# Substitutions in a nanobody against cyanophage Pam3 gp18

The target is a cyanophage baseplate Pam3 plug gp18 domain-containing protein, or possibly one domain of it: MDYITIAVPDMNDSFSRVVLNGTAYLMRFTWNDTAQRWMWGLYTTDRTAIIEGVKVVPSFPINLPYGHLELPAGAFGAISELEAVGRQDFLNGNAQFVFMAAQQ

The starting binder is a 124-residue nanobody (VHH): EVQLVESGGGVVQPGGSLRLSCAASGFPVSKLFMYWYRQAAGIERELIASITRRGRTRYVDSVKGRFTISRDNSENTMYLQMNSLRAEDTGLYYCTALILEPNRIPGVRQPAYWGQGTLVTVSS

Folding the sequences together gives this model.
């Protein structure tokens, strides 16, 4: 089973196009300056939210609700030695955001 | 190259204890990000505990205070001590390891290593 590293732009709020399991999505990373943490979301290419406002902590995978969500099959999460992922930690390489496809 | 073998599963009564082992070969456990997952029948695998290369541990709320992840670098083995076991802890337990190298190119596939699992059954 393989995983990939996803680029987290050096911006306080960004949408990036990603292809996961052959389907294109928009991935959002937002820095919440009050809470001092990154937030994550996934959208269809027409900007319809699939999930939003998920806290980015150094755990893999992120626990996501099941049921009627149209998430790609697999797991997302941040991997790091740190206890919390700070504003510069994706840029400086102290954390990496990853996706691992299911059914390998 | 990295191989992981779980052991220590079995049948136990509620309130009992088990210690799972994840023996690694081909790479030092001190240089791996390692995880315990479990899978109950009909449910997707869930993360339950993790340990970083430097030894920092994290747990999901459902096992916090009952399970302890640890590592013995000289035996190249990770452990999961499971106390106060409950029926909902029944499942197949997997260990997983990642080598997370700096300067990764986004989108390039990288291996994640998984064991075959060890079965834990908690029944009265």
């Amino acid at each position: 089973m393989d995983y990939i590293t996803i680029a987290v732009p050096d911006m306080n709020d960004s949408f990036s196009r990603v292809v996961l399991n052959g389907t294109a999505y928009l991935m959002r990373f937002t820095w919440n300056d009050t809470a001092q943490r990154w937030m994550w979301g996934l959208y269809t290419t027409d900007r319809t939210a699939i999930i939003e406002g998920v806290k980015v902590v150094p755990s893999f995978p992120i626990n996501l609700p099941y049921g009627h969500l149209e998430l790609p099959a697999g797991a997302f999460g941040a991997i790091s030695e740190l206890e919390a992922v700070g504003r510069q930690d994706f840029l400086n390489g102290n954390a990496q955001f990853v996706f691992m496809a299911a059914q390998q | 190259e990295v191989q992981l073998v779980e052991s220590g599963g079995g049948v136990v009564q509620p309130g009992g204890s088990l210690r799972l082992s994840c023996a690694a070969s081909g790479f030092p456990v001190s240089k791996l990000f390692m995880y315990w997952y479990r899978q109950a029948a009909g449910i997707e695998r869930e993360l339950i505990a993790s340990i970083t290369r430097r030894g920092r541990t994290r747990y999901v709320d459902s096992v916090k205070g009952r399970f302890t992840i640890s590592r013995d670098n000289s035996e190249n083995t990770m452990y999961l001590q499971m106390n106060s076991l409950r029926a909902e802890d029944t499942g197949l337990y997997y260990c997983t390891a990642l080598i997370l190298e700096p300067n990764r190119i986004p989108g390039v596939r990288q291996p994640a290593y998984w064991g075959q699992g060890t079965l834990v059954t908690v029944s009265s």

The site includes the target's N-terminal segment, Met1 to Ala7, the strand residues Ile79, Gln96 and Met100, and loops bearing Phe60 and Glu81. The binder's third complementarity-determining region, CDR3, runs along the N-terminal segment through backbone hydrogen bonds. CDR1 rests on target Phe60 and Ile79, while CDR2 gathers around target Glu81. Numbering is sequential along each chain and follows no antibody scheme.

All structures and binding effects here are computed rather than measured. Each mutant is made from, and compared with, the best design so far, called the incumbent.

## CDR3 along the target's strands

Changing binder glycine 107 to asparagine leaves computed binding about the same. Both residues make a backbone-to-backbone hydrogen bond with target Thr5, so the added side chain seems merely tolerated. Binder Arg56 gains a salt bridge with target Glu83, but the starting design remains the incumbent.

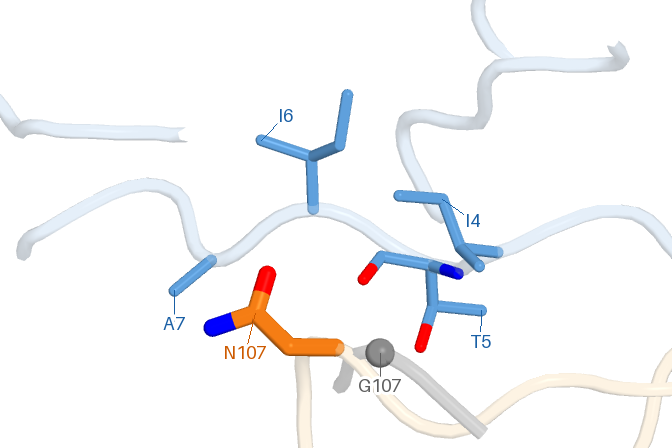
Glycine 107 to asparagine, with the old side chain in gray, the new one in orange, and target Ile4, Thr5, Ile6 and Ala7 in blue. Only one of the repeated predictions is pictured each time, with dashes for its possible hydrogen bonds; the text goes by what most predictions agree on, which may be fewer bonds.

Leucine 98 to phenylalanine makes little predicted difference and is not kept. Leucine packs against target Tyr3, and the larger ring also reaches Phe60, Ile79 and Met100. Losses nearby may offset this: binder Leu100 leaves target Tyr3, and binder Gln110 loses its hydrogen bond to target Thr5.

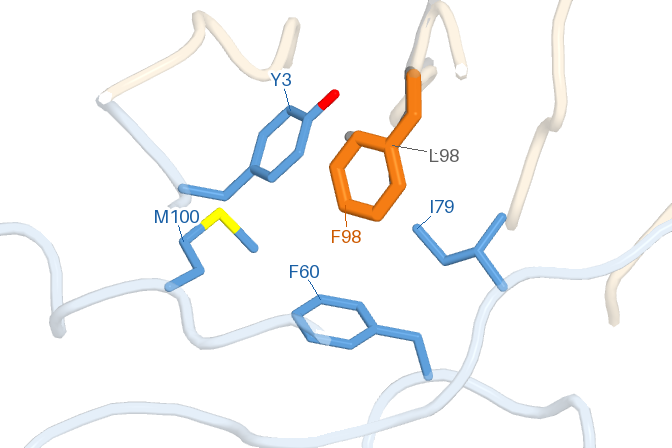
Leucine 98 to phenylalanine, with target Tyr3, Phe60, Ile79 and Met100.

Glutamate 101 to histidine is predicted to strengthen binding, and this mutant becomes the incumbent. Either residue bonds to target Gln96 through its own backbone, while binder Leu100 loses its packing against target Tyr3. The substitution removes a negative charge, but the contacts do not explain the gain.

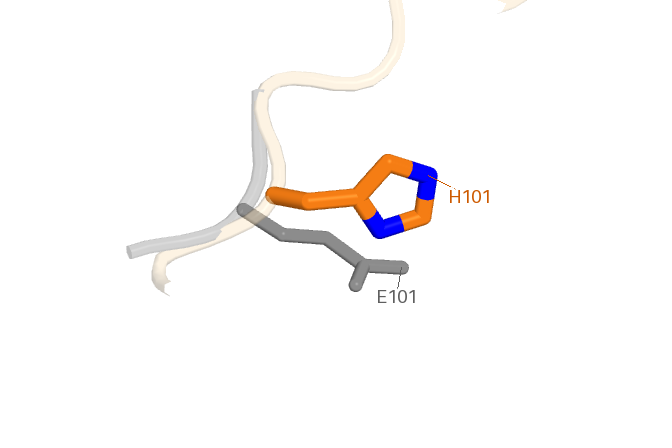
Glutamate 101 to histidine, with no target residue near enough to be drawn.

Arginine 109 to isoleucine is disfavored by the calculation. Both side chains lie against target Asp2 and Ile4, but the backbone of binder Ile99 loses its hydrogen bond to target Tyr3. Removing a positive charge beside an aspartate may be costly, as may placing a branched side chain here.

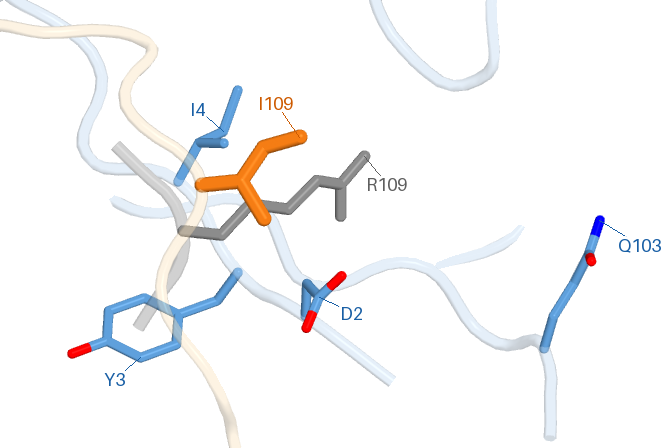
Arginine 109 to isoleucine, with target Asp2, Tyr3, Ile4 and Gln103.

## CDR2 at the Glu81 loop

With binder threonine 52 changed to asparagine, computed binding goes down. Threonine hydrogen-bonds to target Glu81, whereas asparagine, still resting against it, bonds to the backbone of Ser80 and Glu81. Other contacts appear, including binder Val60 on target Phe60, but binder Tyr35 leaves that ring. The short hydroxyl side chain may suit the glutamate better than the longer amide.

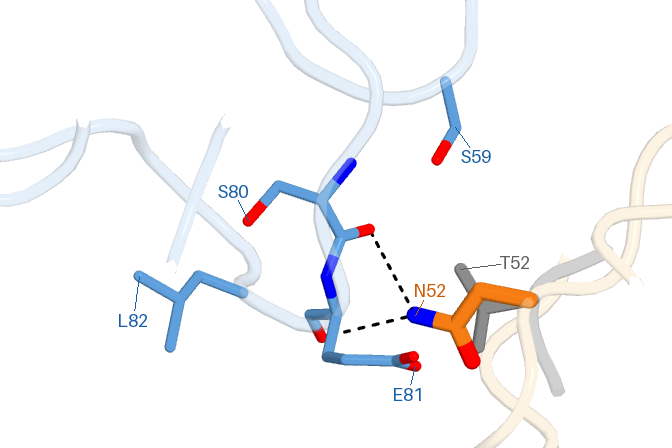
Threonine 52 to asparagine, with target Ser59, Ser80, Glu81 and Leu82.

## CDR3 side chains and backbone pairing

The next mutant combines leucine 100 to phenylalanine with arginine 109 to leucine and is predicted to weaken binding. Binder Phe100 keeps the contacts with target Ile79 and Gln96 and adds Ala95, while binder Leu109 stays against target Asp2 and Ile4. The lost charge is again a possible cause, though the two effects cannot be separated.

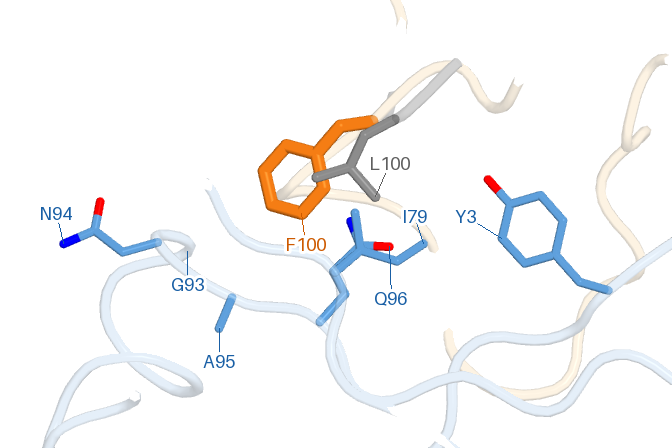
Leucine 100 to phenylalanine, with target residues including Tyr3, Ile79, Ala95 and Gln96.

Arginine 109 to lysine is about neutral in the calculation, so arginine stays. Lysine touches target Asp2 and Ile4, as arginine, isoleucine and leucine all do. Because that packing is shared, the likelier distinction is a flexible, positive side chain near the acidic Asp2.

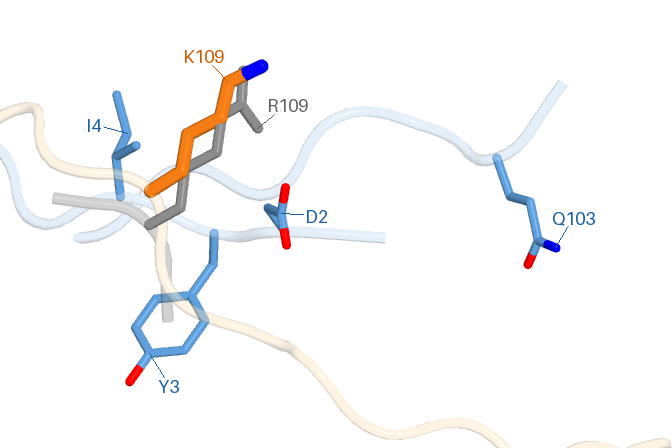
Arginine 109 to lysine, with target Asp2, Tyr3, Ile4 and Gln103.

Glycine 107 to valine is predicted to diminish binding. Valine leans on target Ile4 and gives up the backbone bond to Thr5, which passes to binder Val108. Binder Pro106 trades packing against target Ala7 for a backbone bond. This suggests that valine, branched close to the main chain, shifts a pairing that glycine and asparagine both preserve.

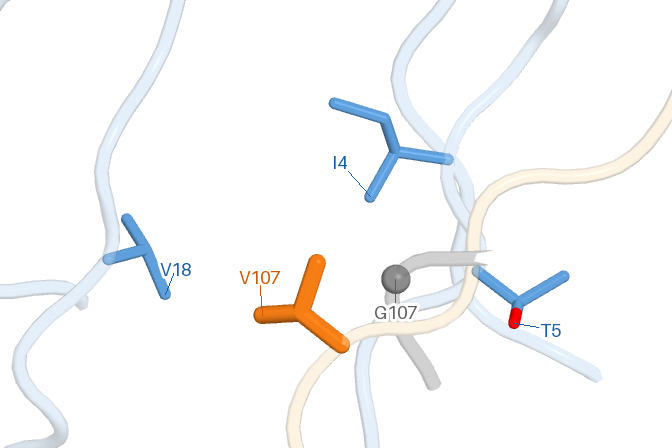
Glycine 107 to valine, with target Ile4, Thr5 and Val18.

Together, isoleucine 99 to phenylalanine and proline 111 to tyrosine lower computed binding. Position 99 keeps its backbone bond to target Tyr3, and position 111 still only grazes target Met1, Asp2 and Tyr3. Binder Leu100 regains target Tyr3 and binder Arg109 forms a salt bridge with target Asp2, but binder Tyr35 loses target Phe60. Neither new ring finds fresh packing, and neither can be blamed alone.

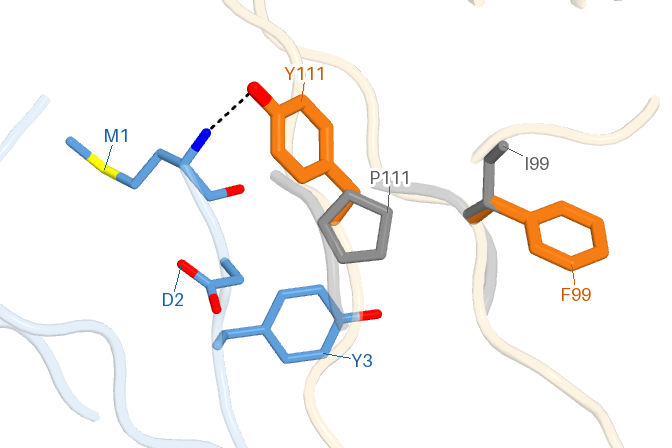
Proline 111 to tyrosine and isoleucine 99 to phenylalanine, with target Met1, Asp2 and Tyr3.

Leucine 98 to tyrosine is disfavored by the calculation. The incumbent's leucine touches target Tyr3 and Ile79; tyrosine keeps Tyr3 and reaches Phe60 and Met100 but loses Ile79. Binder Arg109 also slips off target Ile4. Since phenylalanine is tolerated in the starting design, the added hydroxyl may fit poorly in this hydrophobic patch.

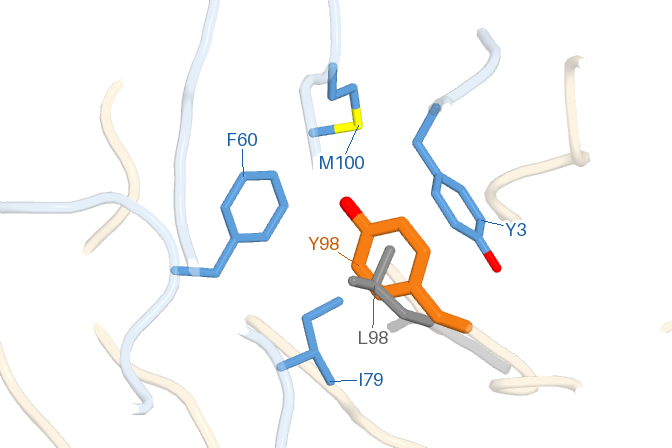
Leucine 98 to tyrosine, with target Tyr3, Phe60, Ile79 and Met100.

Changing glutamine 110 to histidine hardly moves computed binding, and glutamine is retained. Histidine preserves the backbone pairing and packing with target Tyr3 but lacks the side-chain hydrogen bonds to Tyr3 and Thr5. Those bonds therefore appear dispensable.

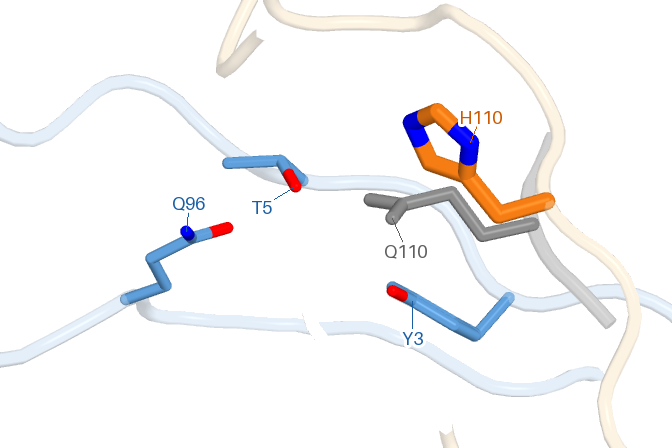
Glutamine 110 to histidine, with target Tyr3, Thr5 and Gln96.

Isoleucine 99 to aspartate leaves predicted binding level and is not adopted. The backbone bond to target Tyr3 survives the switch from hydrophobic to charged, suggesting that this position works mainly through its main chain. Packing shifts elsewhere, with binder Leu98 gaining target Phe60 as binder Leu47 loses it.

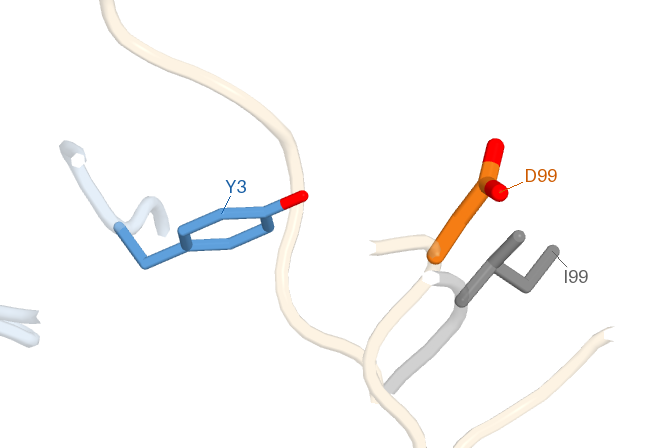
Isoleucine 99 to aspartate, beside target Tyr3.

## CDR1 and the base of CDR3

Binder phenylalanine 33 to threonine is predicted to weaken binding. The ring covers target Ile79, Ser80 and Glu81, whereas threonine scarcely reaches Ile79. Binder Leu100 and His101 also lose target Gln96, and binder Arg58 loses its bond to the backbone of target Glu83. A large side chain here probably helps seat the neighboring loops.

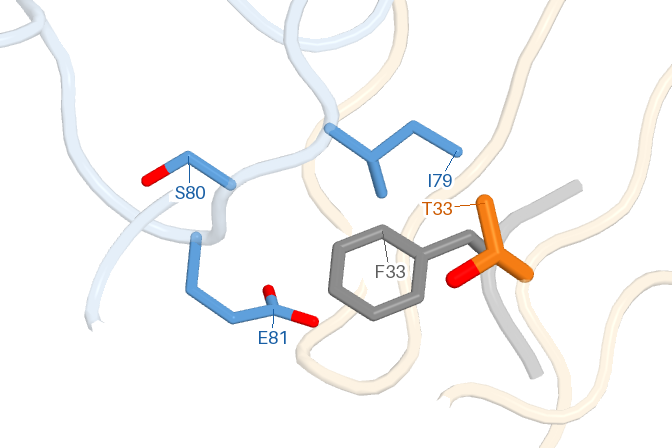
Phenylalanine 33 to threonine, with target Ile79, Ser80 and Glu81.

Tyrosine 35 to leucine, paired with alanine 112 to valine, is predicted to boost binding, and both enter the incumbent. Binder Leu35 still touches target Phe60. Binder Val112 keeps the backbone bond to target Met1 and adds packing against Met1, Asp2, Tyr3 and Met100.

Nearby, binder Phe33 moves from target Ser80 and Glu81 to Phe60, binder Tyr37 meets target Met100, and binder Arg53 loses its salt bridge with target Glu81. Fuller hydrophobic packing plausibly explains the gain, but neither substitution is tested alone.

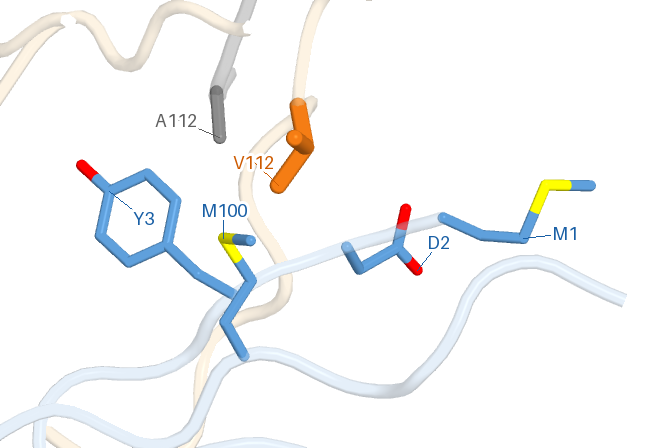
Alanine 112 to valine, with target Met1, Asp2, Tyr3 and Met100.

## Around target Gln96 and Glu83

Changing histidine 101 back to glutamate has little effect on computed binding, so histidine stays. In this incumbent, histidine only brushes target Tyr3 and Gln96, while glutamate restores the backbone bond to Gln96. Histidine's earlier advantage seems to depend on the surrounding sequence.

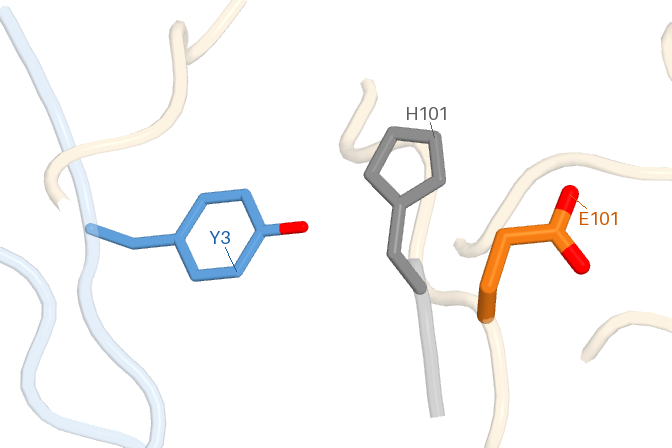
Histidine 101 to glutamate, beside target Tyr3.

Arginine 104 to proline is favored by the calculation and is carried forward. Although the arginine contacts target Tyr3 and Gln96 in the starting design, it has no consistent partner by this stage. Proline settles against target Thr5 and Gln96. Its compact ring may both fit this surface and steady CDR3 by restricting the backbone.

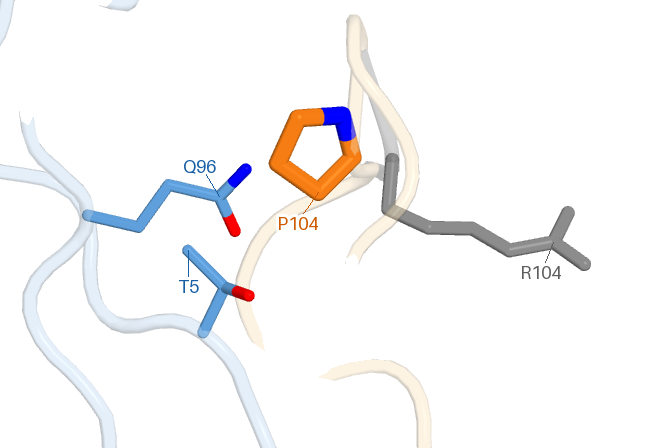
Arginine 104 to proline, with target Thr5 and Gln96.

Combining arginine 56 to isoleucine in CDR2 with histidine 101 to serine leaves predicted binding essentially unchanged, and neither is kept. Binder Arg56 lies against target Glu81 and Glu83, bonds to the Leu82 backbone and forms a salt bridge with Glu83; isoleucine merely skims Glu81. Serine keeps the backbone bond to target Gln96 that histidine makes in this incumbent. Binder Arg58 gains packing against target Pro58, but the contacts do not clearly explain why the loss is tolerated.

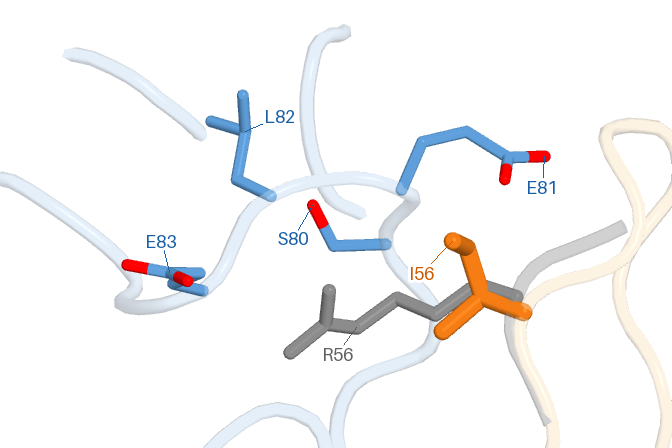
Arginine 56 to isoleucine, with target Ser80, Glu81, Leu82 and Glu83.

## The whole interface

The best design of the series carries Leu35, His101, Pro104 and Val112: EVQLVESGGGVVQPGGSLRLSCAASGFPVSKLFMLWYRQAAGIERELIASITRRGRTRYVDSVKGRFTISRDNSENTMYLQMNSLRAEDTGLYYCTALILHPNPIPGVRQPVYWGQGTLVTVSS

Its computed binding is far better than that of the starting design, and its interface is predicted with moderate confidence.

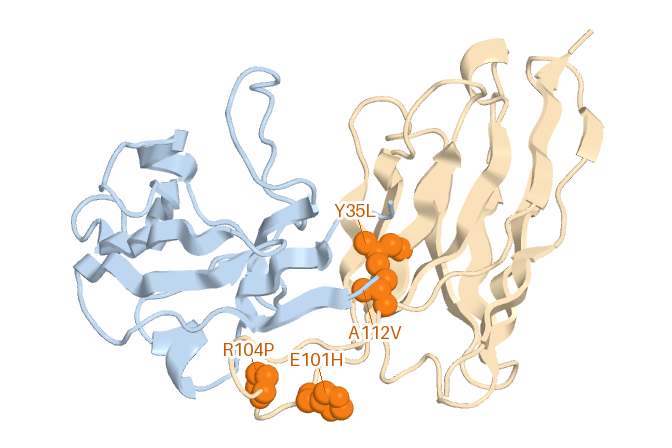
The final complex, with the target in pale blue, the binder in pale orange, and side chains that differ from the start as orange spheres.

The predictions favor a CDR3 whose backbone bonds to target Met1, Tyr3 and Thr5 through binder positions 99, 107, 110 and 112. Around this pairing they favor hydrophobic packing: a large ring at 33, leucines at 98 and 100, and Leu35 together with Val112, covering target Tyr3, Phe60, Ile79 and Met100. They also favor proline at 104, threonine at 52 beside target Glu81, and arginine or lysine at 109 beside target Asp2. Binder positions 56 and 101 appear more permissive.

The calculations argue against threonine at binder position 33, asparagine at 52, tyrosine at 98, valine at 107 and a hydrophobic replacement at 109. Aromatic residues at 99, 100 and 111 are suspect, though tested only in double mutants. Added contacts alone do not reliably raise predicted binding, and the favored designs keep the backbone pairing with the target's N-terminal segment in place.